Interviewer: The target is a MaoC-like protein from Bacillota, possibly a single domain of it.

Target sequence: MPEYKYYEDYEIGEKQVTSSRTMTEADIRLFIGCSDNTHPVHVDEEYCKRHPAIKGCIVQGVLTLGVADGFMAREIGPSKVPTVHYGHDKVRYIKPVYPGDSIHCETEVIDKYEKNEQFGVVTWNVNVVNQNNEVVLFHIDKQYIGRRPADKKE

Starting binder: GRIRAYANIRYRIPEEGAVLEGRVAVDEDDNAHLSYEIENADPESRELLEGAFERDARREAAELRRR

The two are predicted to dock like this:
């Protein structure tokens, strides 16, 4: 986790890989608690059996996006430079994620621009990738990142 | 055959200092040649970096063939 990586320190074309995390049935239940997302595909094994392409209950797609955001916050973005999300563009849920699957992020900085004196916007392509090296979710992550303080040279 | 185009690919794992430095090249017959070195990676980090390179290298080889 880069403590002091300012907007200026991100380079277009920079590629990174995060650590991995296993998704669990407990994650599904915790997400229900704050989202009310109890669609049968996430909670009812008999419902899932009626759909031969589905191997069992599926992790909620937005939960996978939230876990990907956690990787960005802990490993890609700075911990001591102010950051705020600007947007998540072109979110695509490509493959189901099941309990027992491990996921990580593969990122590339694709754009950056100055927004004001205090912030710039950094934009990434983000692939969420499972243990089989398959992309399960893609999105474009845009964050305001603090610019280097003007009087840091001295 | 002789190499007619190439691209360098670099991946990092920020917290661990693990780095993959790789190259994707195409020869005169449009055969792809892939190579890479990995530094400072434990086995899990190495596997993650190799997976990322494999996917990116396939895309990059297709781009190089268009030159």
């Amino acid at each position: 986790m880069p403590e002091y990586k300012y907007y200026e320190d991100y380079e277009i074309g920079e590629k990174q890989v995060t650590s991995s995390r296993t998704m669990t049935e407990a994650d599904i239940r915790l997400f229900i608690g704050c989202s009310d997302n109890t669609h049968p595909v996430h909670v009812d094994e008999e419902y899932c059996k009626r759909h031969p392409a589905i191997k069992g209950c599926i992790v909620q797609g937005v939960l996978t996006l939230g876990v990907a955001d956690g990787f960005m916050a802990r490993e890609i973005g700075p911990s001591k430079v102010p950051t705020v999300h600007y947007g998540h563009d072109k979110v695509r849920y490509i493959k189901p994620v099941y309990p027992g699957d491990s996921i990580h992020c593969e990122t590339e900085v694709i754009d950056k621009y100055e927004k004001n004196e205090q912030f710039g916007v950094v934009t990434w392509n983000v692939n969420v990738v499972n243990q089989n090296n398959e992309v399960v979710l893609f999105h474009i992550d845009k964050q305001y990142i603090g610019r280097r303080p003007a009087d840091k040279k001295e | 055959g002789r190499i007619r185009a190439y691209a360098n690919i670099r991946y990092r794992i920020p917290e661990e200092g693990a780095v993959l430095e790789g190259r994707v090249a195409v020869d005169e017959d449009d055969n792809a040649h892939l190579s890479y070195e990995i530094e400072n990676a434990d086995p899990e980090s190495r596997e993650l970096l190799e997976g990322a390179f494999e996917r990116d290298a396939r895309r990059e080889a297709a781009e190089l063939r268009r030159r």

Designer: All structures here are modeled, so every effect on binding is a prediction rather than a measurement.

Interviewer: If we make L49->F/R59->E in the starting binder, our first reference, do we lose affinity?

Designer: Yes, predicted affinity falls. In the reference, binder helix residue L49 rests against target V17, while R59 sits near the like-charged target K15. Glutamate might seem a better neighbor for that lysine, but the variant has no reliable placement, and neither substitution can be blamed individually.

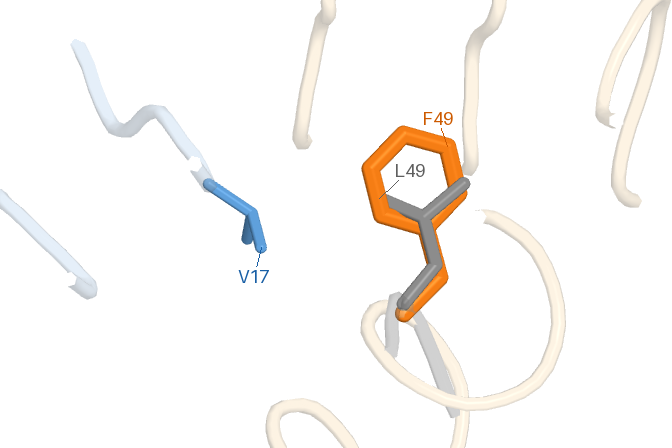
L49->F is overlaid on the earlier pose near target V17, with the old side chain gray, the new one orange and target residues blue. Only one of the repeated predictions is pictured each time, with dashes for its possible hydrogen bonds; the text counts only contacts that most of the models share.

Interviewer: How should R12->S rank against the reference?

Designer: Below it, by prediction. Binder R12 lies in a strand and forms backbone hydrogen bonds with target K15 and V17. Serine could make those too, so the contacts don't explain why the modeled complex becomes uncertain.

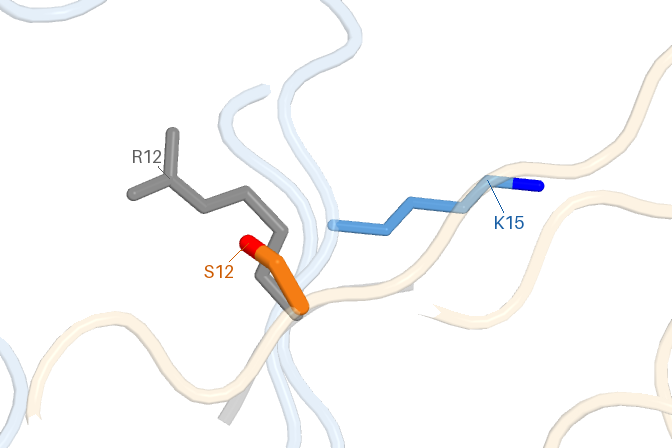
R12->S is overlaid on the earlier pose beside target K15.

Interviewer: Suppose someone swaps in I9->F. Is that an upgrade?

Designer: No, more of a wash in the model. Isoleucine and phenylalanine both only graze target K15 from the binder's strand, so the ring adds no evident grip. Binder Y11 also loses touch with target Q16, and binder R59 moves away from K15. The reference stays.

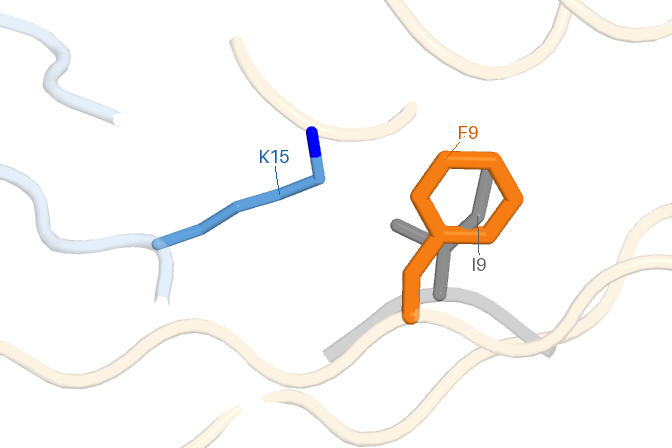
I9->F is shown with target K15.

Interviewer: Is D56->S predicted to bind more strongly?

Designer: Yes, it appears to, and it becomes the reference. That is despite giving up a salt bridge from the binder's helix to target K15, which serine merely brushes. Binder I9 now leans on K15, and binder R59 pairs with target E108. Meanwhile binder P14, L49 and G51 lose contacts with target I76, V17 and N133, respectively. A smaller side chain may let the surfaces settle together more favorably.

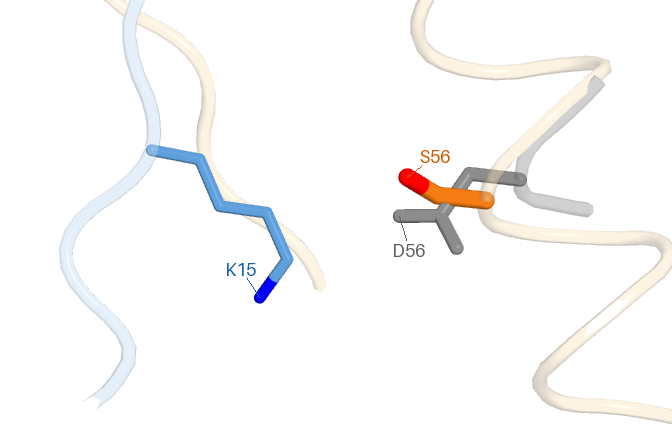
D56->S is shown with target K15.

Interviewer: Pick the word for binding with R12->Y/S56->E: stronger or weaker?

Designer: Much weaker, the prediction says, with no dependable pose. In this reference, binder R12 adds a salt bridge with target E14 to its backbone bonds, though it also lies near the positive target K5. Tyrosine cannot form that bridge, and glutamate puts bulk and charge back at binder position 56. Either could matter.

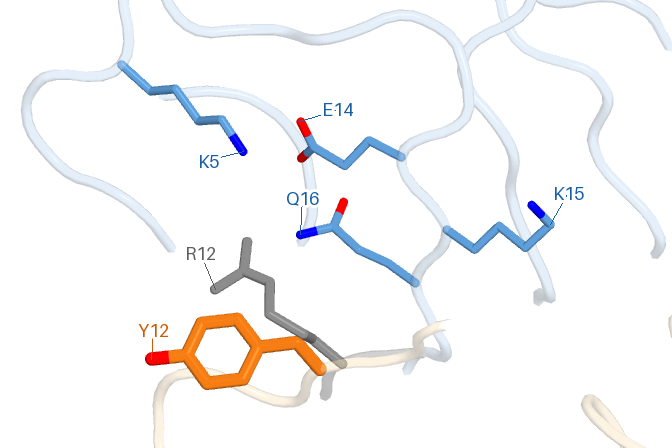
R12->Y is overlaid on the earlier pose among target K5, E14, K15 and Q16.

Interviewer: Does binding get worse or better with I9->V?

Designer: Worse, most likely, according to the model. Valine still touches target K15, and binder G51 even regains its backbone hydrogen bond to target N133. Valine offers less hydrophobic surface than isoleucine, but the contacts themselves show no clear cause.

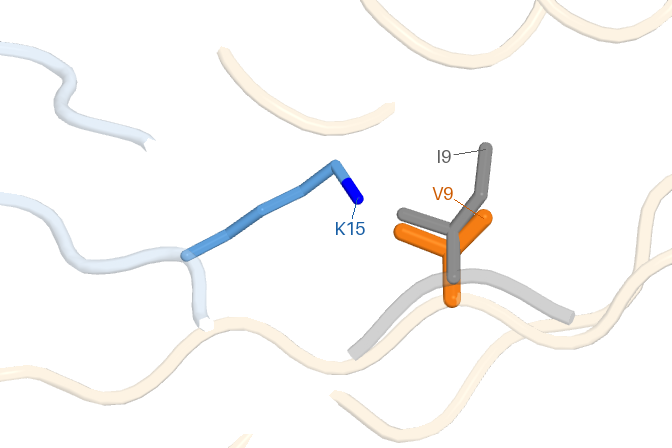
I9->V is shown with target K15.

Interviewer: If we make Y11->H/A52->N, do we lose affinity?

Designer: Yes, computed affinity falls sharply, and the binder's position becomes doubtful. Binder Y11 lies across target K15, Q16 and V17, while binder A52 nestles against target E106. Histidine may cover that strand less well, and asparagine may crowd the helix contact, but this trial cannot separate them.

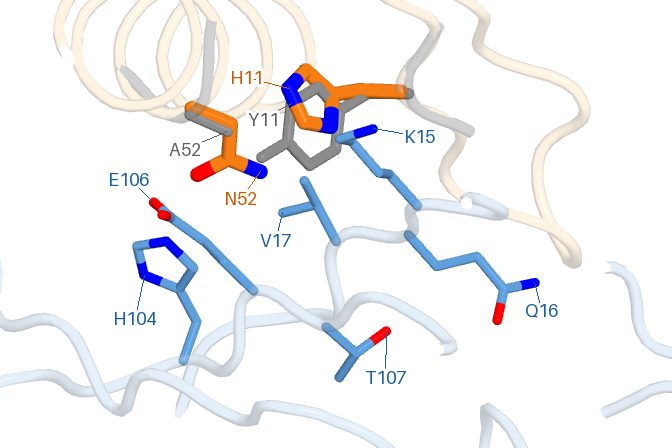
Y11->H/A52->N is overlaid on the earlier pose with target K15, Q16, V17, H104, E106 and T107.

Interviewer: How should A52->K rank against the reference?

Designer: Far below it in the predictions, without a trustworthy pose. Lysine looks like a natural partner for target E106, but alanine already touches that residue with just a methyl group. I infer that there is little room here, which also fits the asparagine variant.

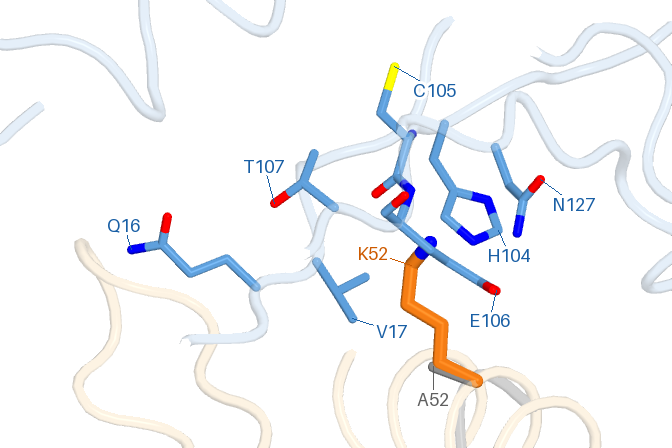
A52->K is overlaid on the earlier pose near target V17, H104, E106 and their neighbors.

Interviewer: Suppose someone swaps in L48->K. Is that an upgrade?

Designer: Yes, a predicted upgrade, and our new reference. Lysine keeps this helix position's contacts with target V17 and H104, and adds hydrogen bonds to target S20 and the backbone of target T18. Its hydrocarbon stem seems to stand in for leucine while its amino group reaches polar partners. Binder E44 also bonds to S20 and binder L49 returns to V17, although binder R55 leaves target V129.

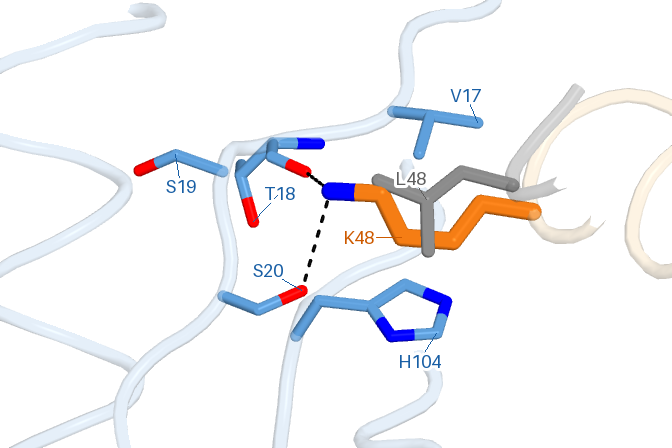
L48->K is shown with target V17, T18, S19, S20 and H104.

Interviewer: Is S56->W predicted to bind more strongly?

Designer: No, it appears to bind far more weakly. Serine's light touch on target K15 goes, and tryptophan finds no lasting partner. Binder R59 loses its salt bridge with target E108 and binder Y11 slips off target Q16, though binder P14 regains target I76. The large ring probably disturbs the fit, consistent with a preference for something small here.

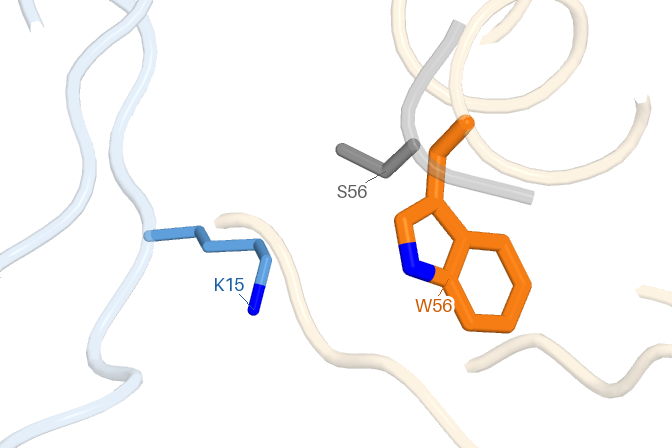
S56->W is shown with target K15.

Interviewer: Pick the word for binding with R12->S on the present reference: stronger or weaker?

Designer: Neither; it is modeled as about equal, so the reference stays. Serine preserves the backbone hydrogen bonds to target K15 and V17. The same substitution hurt the starting design, so perhaps the improved helix contacts make the arginine dispensable.

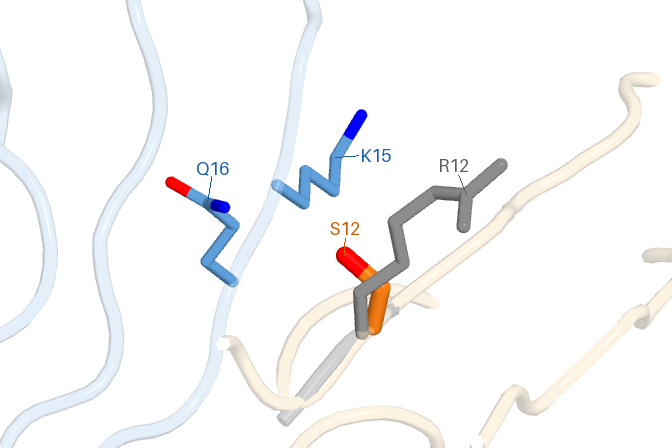
R12->S is shown with target K15 and Q16.

Interviewer: Does binding get worse or better with K48->Q?

Designer: Worse, by prediction. Glutamine still meets target H104, but loses target V17 and the hydrogen bonds to target T18 and S20. Polarity alone seems insufficient; lysine's reach, and possibly its charge, suit this spot better.

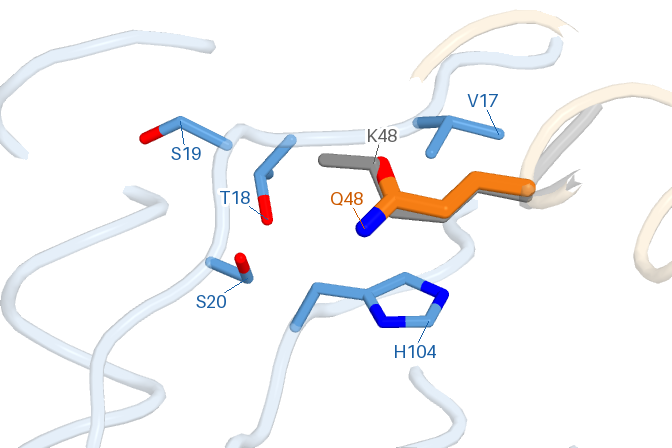
K48->Q is shown with target V17, T18, S19, S20 and H104.

Interviewer: If we make R10->A, do we lose affinity?

Designer: Yes, the predicted loss is large, and no convincing pose emerges. Binder R10 only skims target K15, so direct contacts don't account for this. It might support the binder's own strand, but that is conjecture.

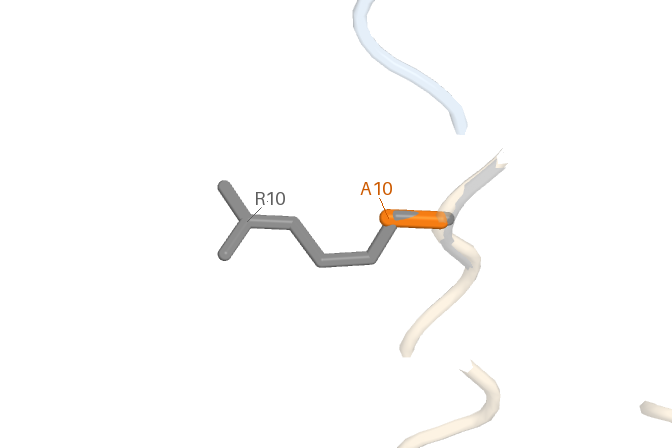
R10->A is overlaid on the earlier pose, with no target residue close enough to be drawn.

Interviewer: How should R12->S/R59->V rank against the reference?

Designer: Level with it in the model, so we keep the reference. Serine again holds the backbone bonds to target K15 and V17. Valine makes no persistent target contact, giving up both the salt bridge with target E108 and the like-charge encounter with K15. Those changes may offset each other.

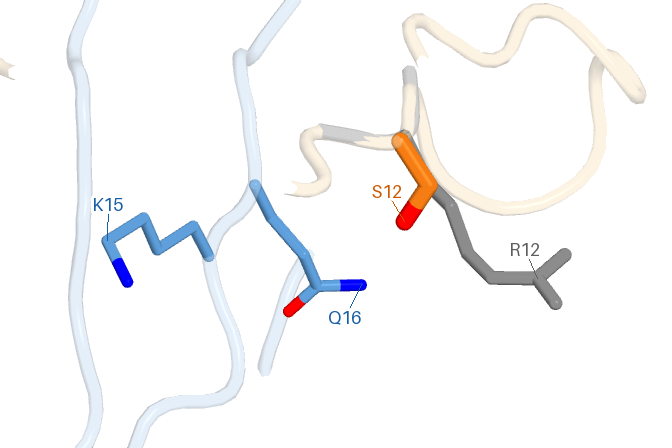
R12->S is shown with target K15 and Q16.

Interviewer: Suppose someone swaps in I9->Q/R12->L. Is that an upgrade?

Designer: No, a steep predicted downgrade. Glutamine grazes target K15 much as isoleucine does in this reference, leucine keeps the backbone bonds to target K15 and V17, and binder R59 moves away from K15. Little there explains the drop, and I can't assign it to either substitution.

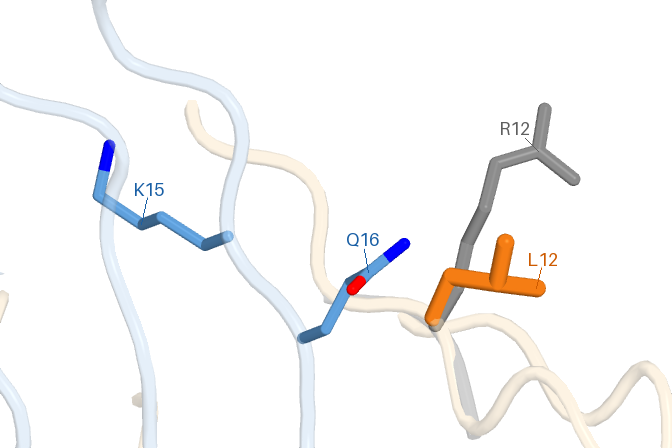
R12->L is shown with target K15 and Q16.

Interviewer: Is I13->P predicted to bind more strongly?

Designer: No, it appears to bind much more weakly. Binder I13 sits against target V17, which proline hardly reaches. In the following binder loop, P14 loses target Q16, and E15 loses its hydrogen bond to the backbone of target M1. Proline restricts the backbone and lacks an amide hydrogen, so it plausibly distorts the strand and loop.

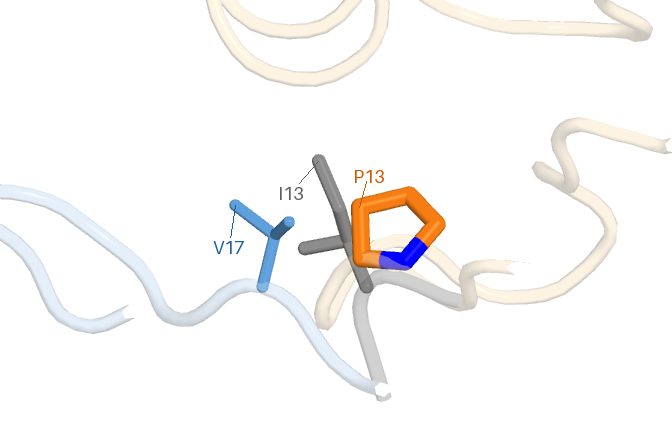
I13->P is shown with target V17.

Interviewer: Pick the word for binding with E15->T/E54->A: stronger or weaker?

Designer: Stronger, as computed, so both substitutions carry forward. Binder loop residue 15 trades its contact and hydrogen bond with target M1 for contact with target E75. In the binder's helix, alanine drops E54's faint touch on target N133, and binder R59 no longer sits close to target K15. Neutral threonine may suit the acidic E75 better than glutamate would, but neither substitution is tested alone.

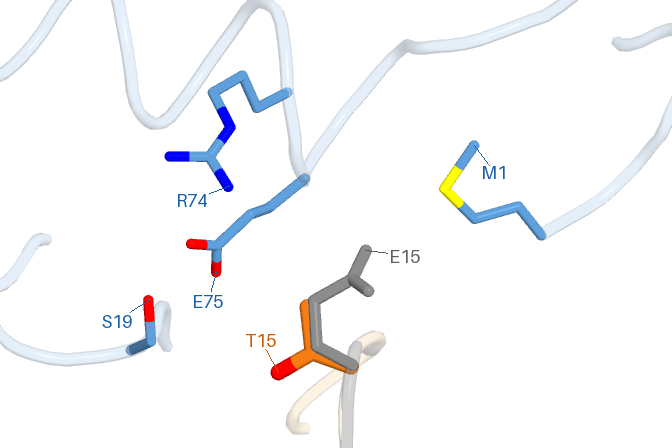
E15->T is shown with target M1, S19, R74 and E75.

Interviewer: Which design is best overall?

Designer: The one carrying E15->T/L48->K/E54->A/D56->S. It is predicted to bind far better than the start, with a confidently modeled interface.

Final binder: GRIRAYANIRYRIPTEGAVLEGRVAVDEDDNAHLSYEIENADPESREKLEGAFARSARREAAELRRR

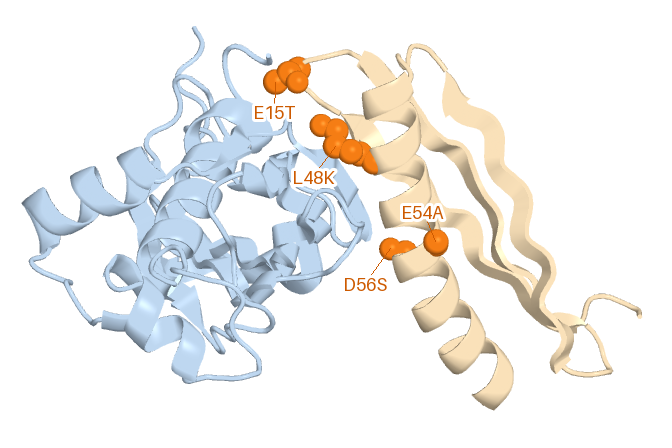
The whole final complex shows the target in pale blue and the binder in pale orange, with side chains that differ from the start as orange spheres.

Interviewer: What does this target want from a binder?

Designer: The predictions favor a strand paired with target K15 through V17, with a helix alongside. On the binder's strand, they favor keeping aromatic Y11 and hydrophobic I9 and I13, plus R10 despite its scant contact. Position 12 pairs through its backbone and accepts serine in the improved design. In the loop, P14 meets target Q16, and neutral T15 meets target E75.

On the binder's helix, the models favor a long, amine-tipped side chain at 48 to reach target T18 and S20, and small residues at 52 and 56. Binder L49 covers target V17, and binder E44 bonds to target S20. Binder R55 engages target E106, N133 and V135, though it is never varied, while binder R59's bridge to target E108 looks optional.

The predictions argue against bulk at binder positions 52 and 56, proline at 13, and shortening 9, 10 or 48. They also caution against assuming that an opposite charge helps, since removing the salt bridge to target K15 improves modeled binding.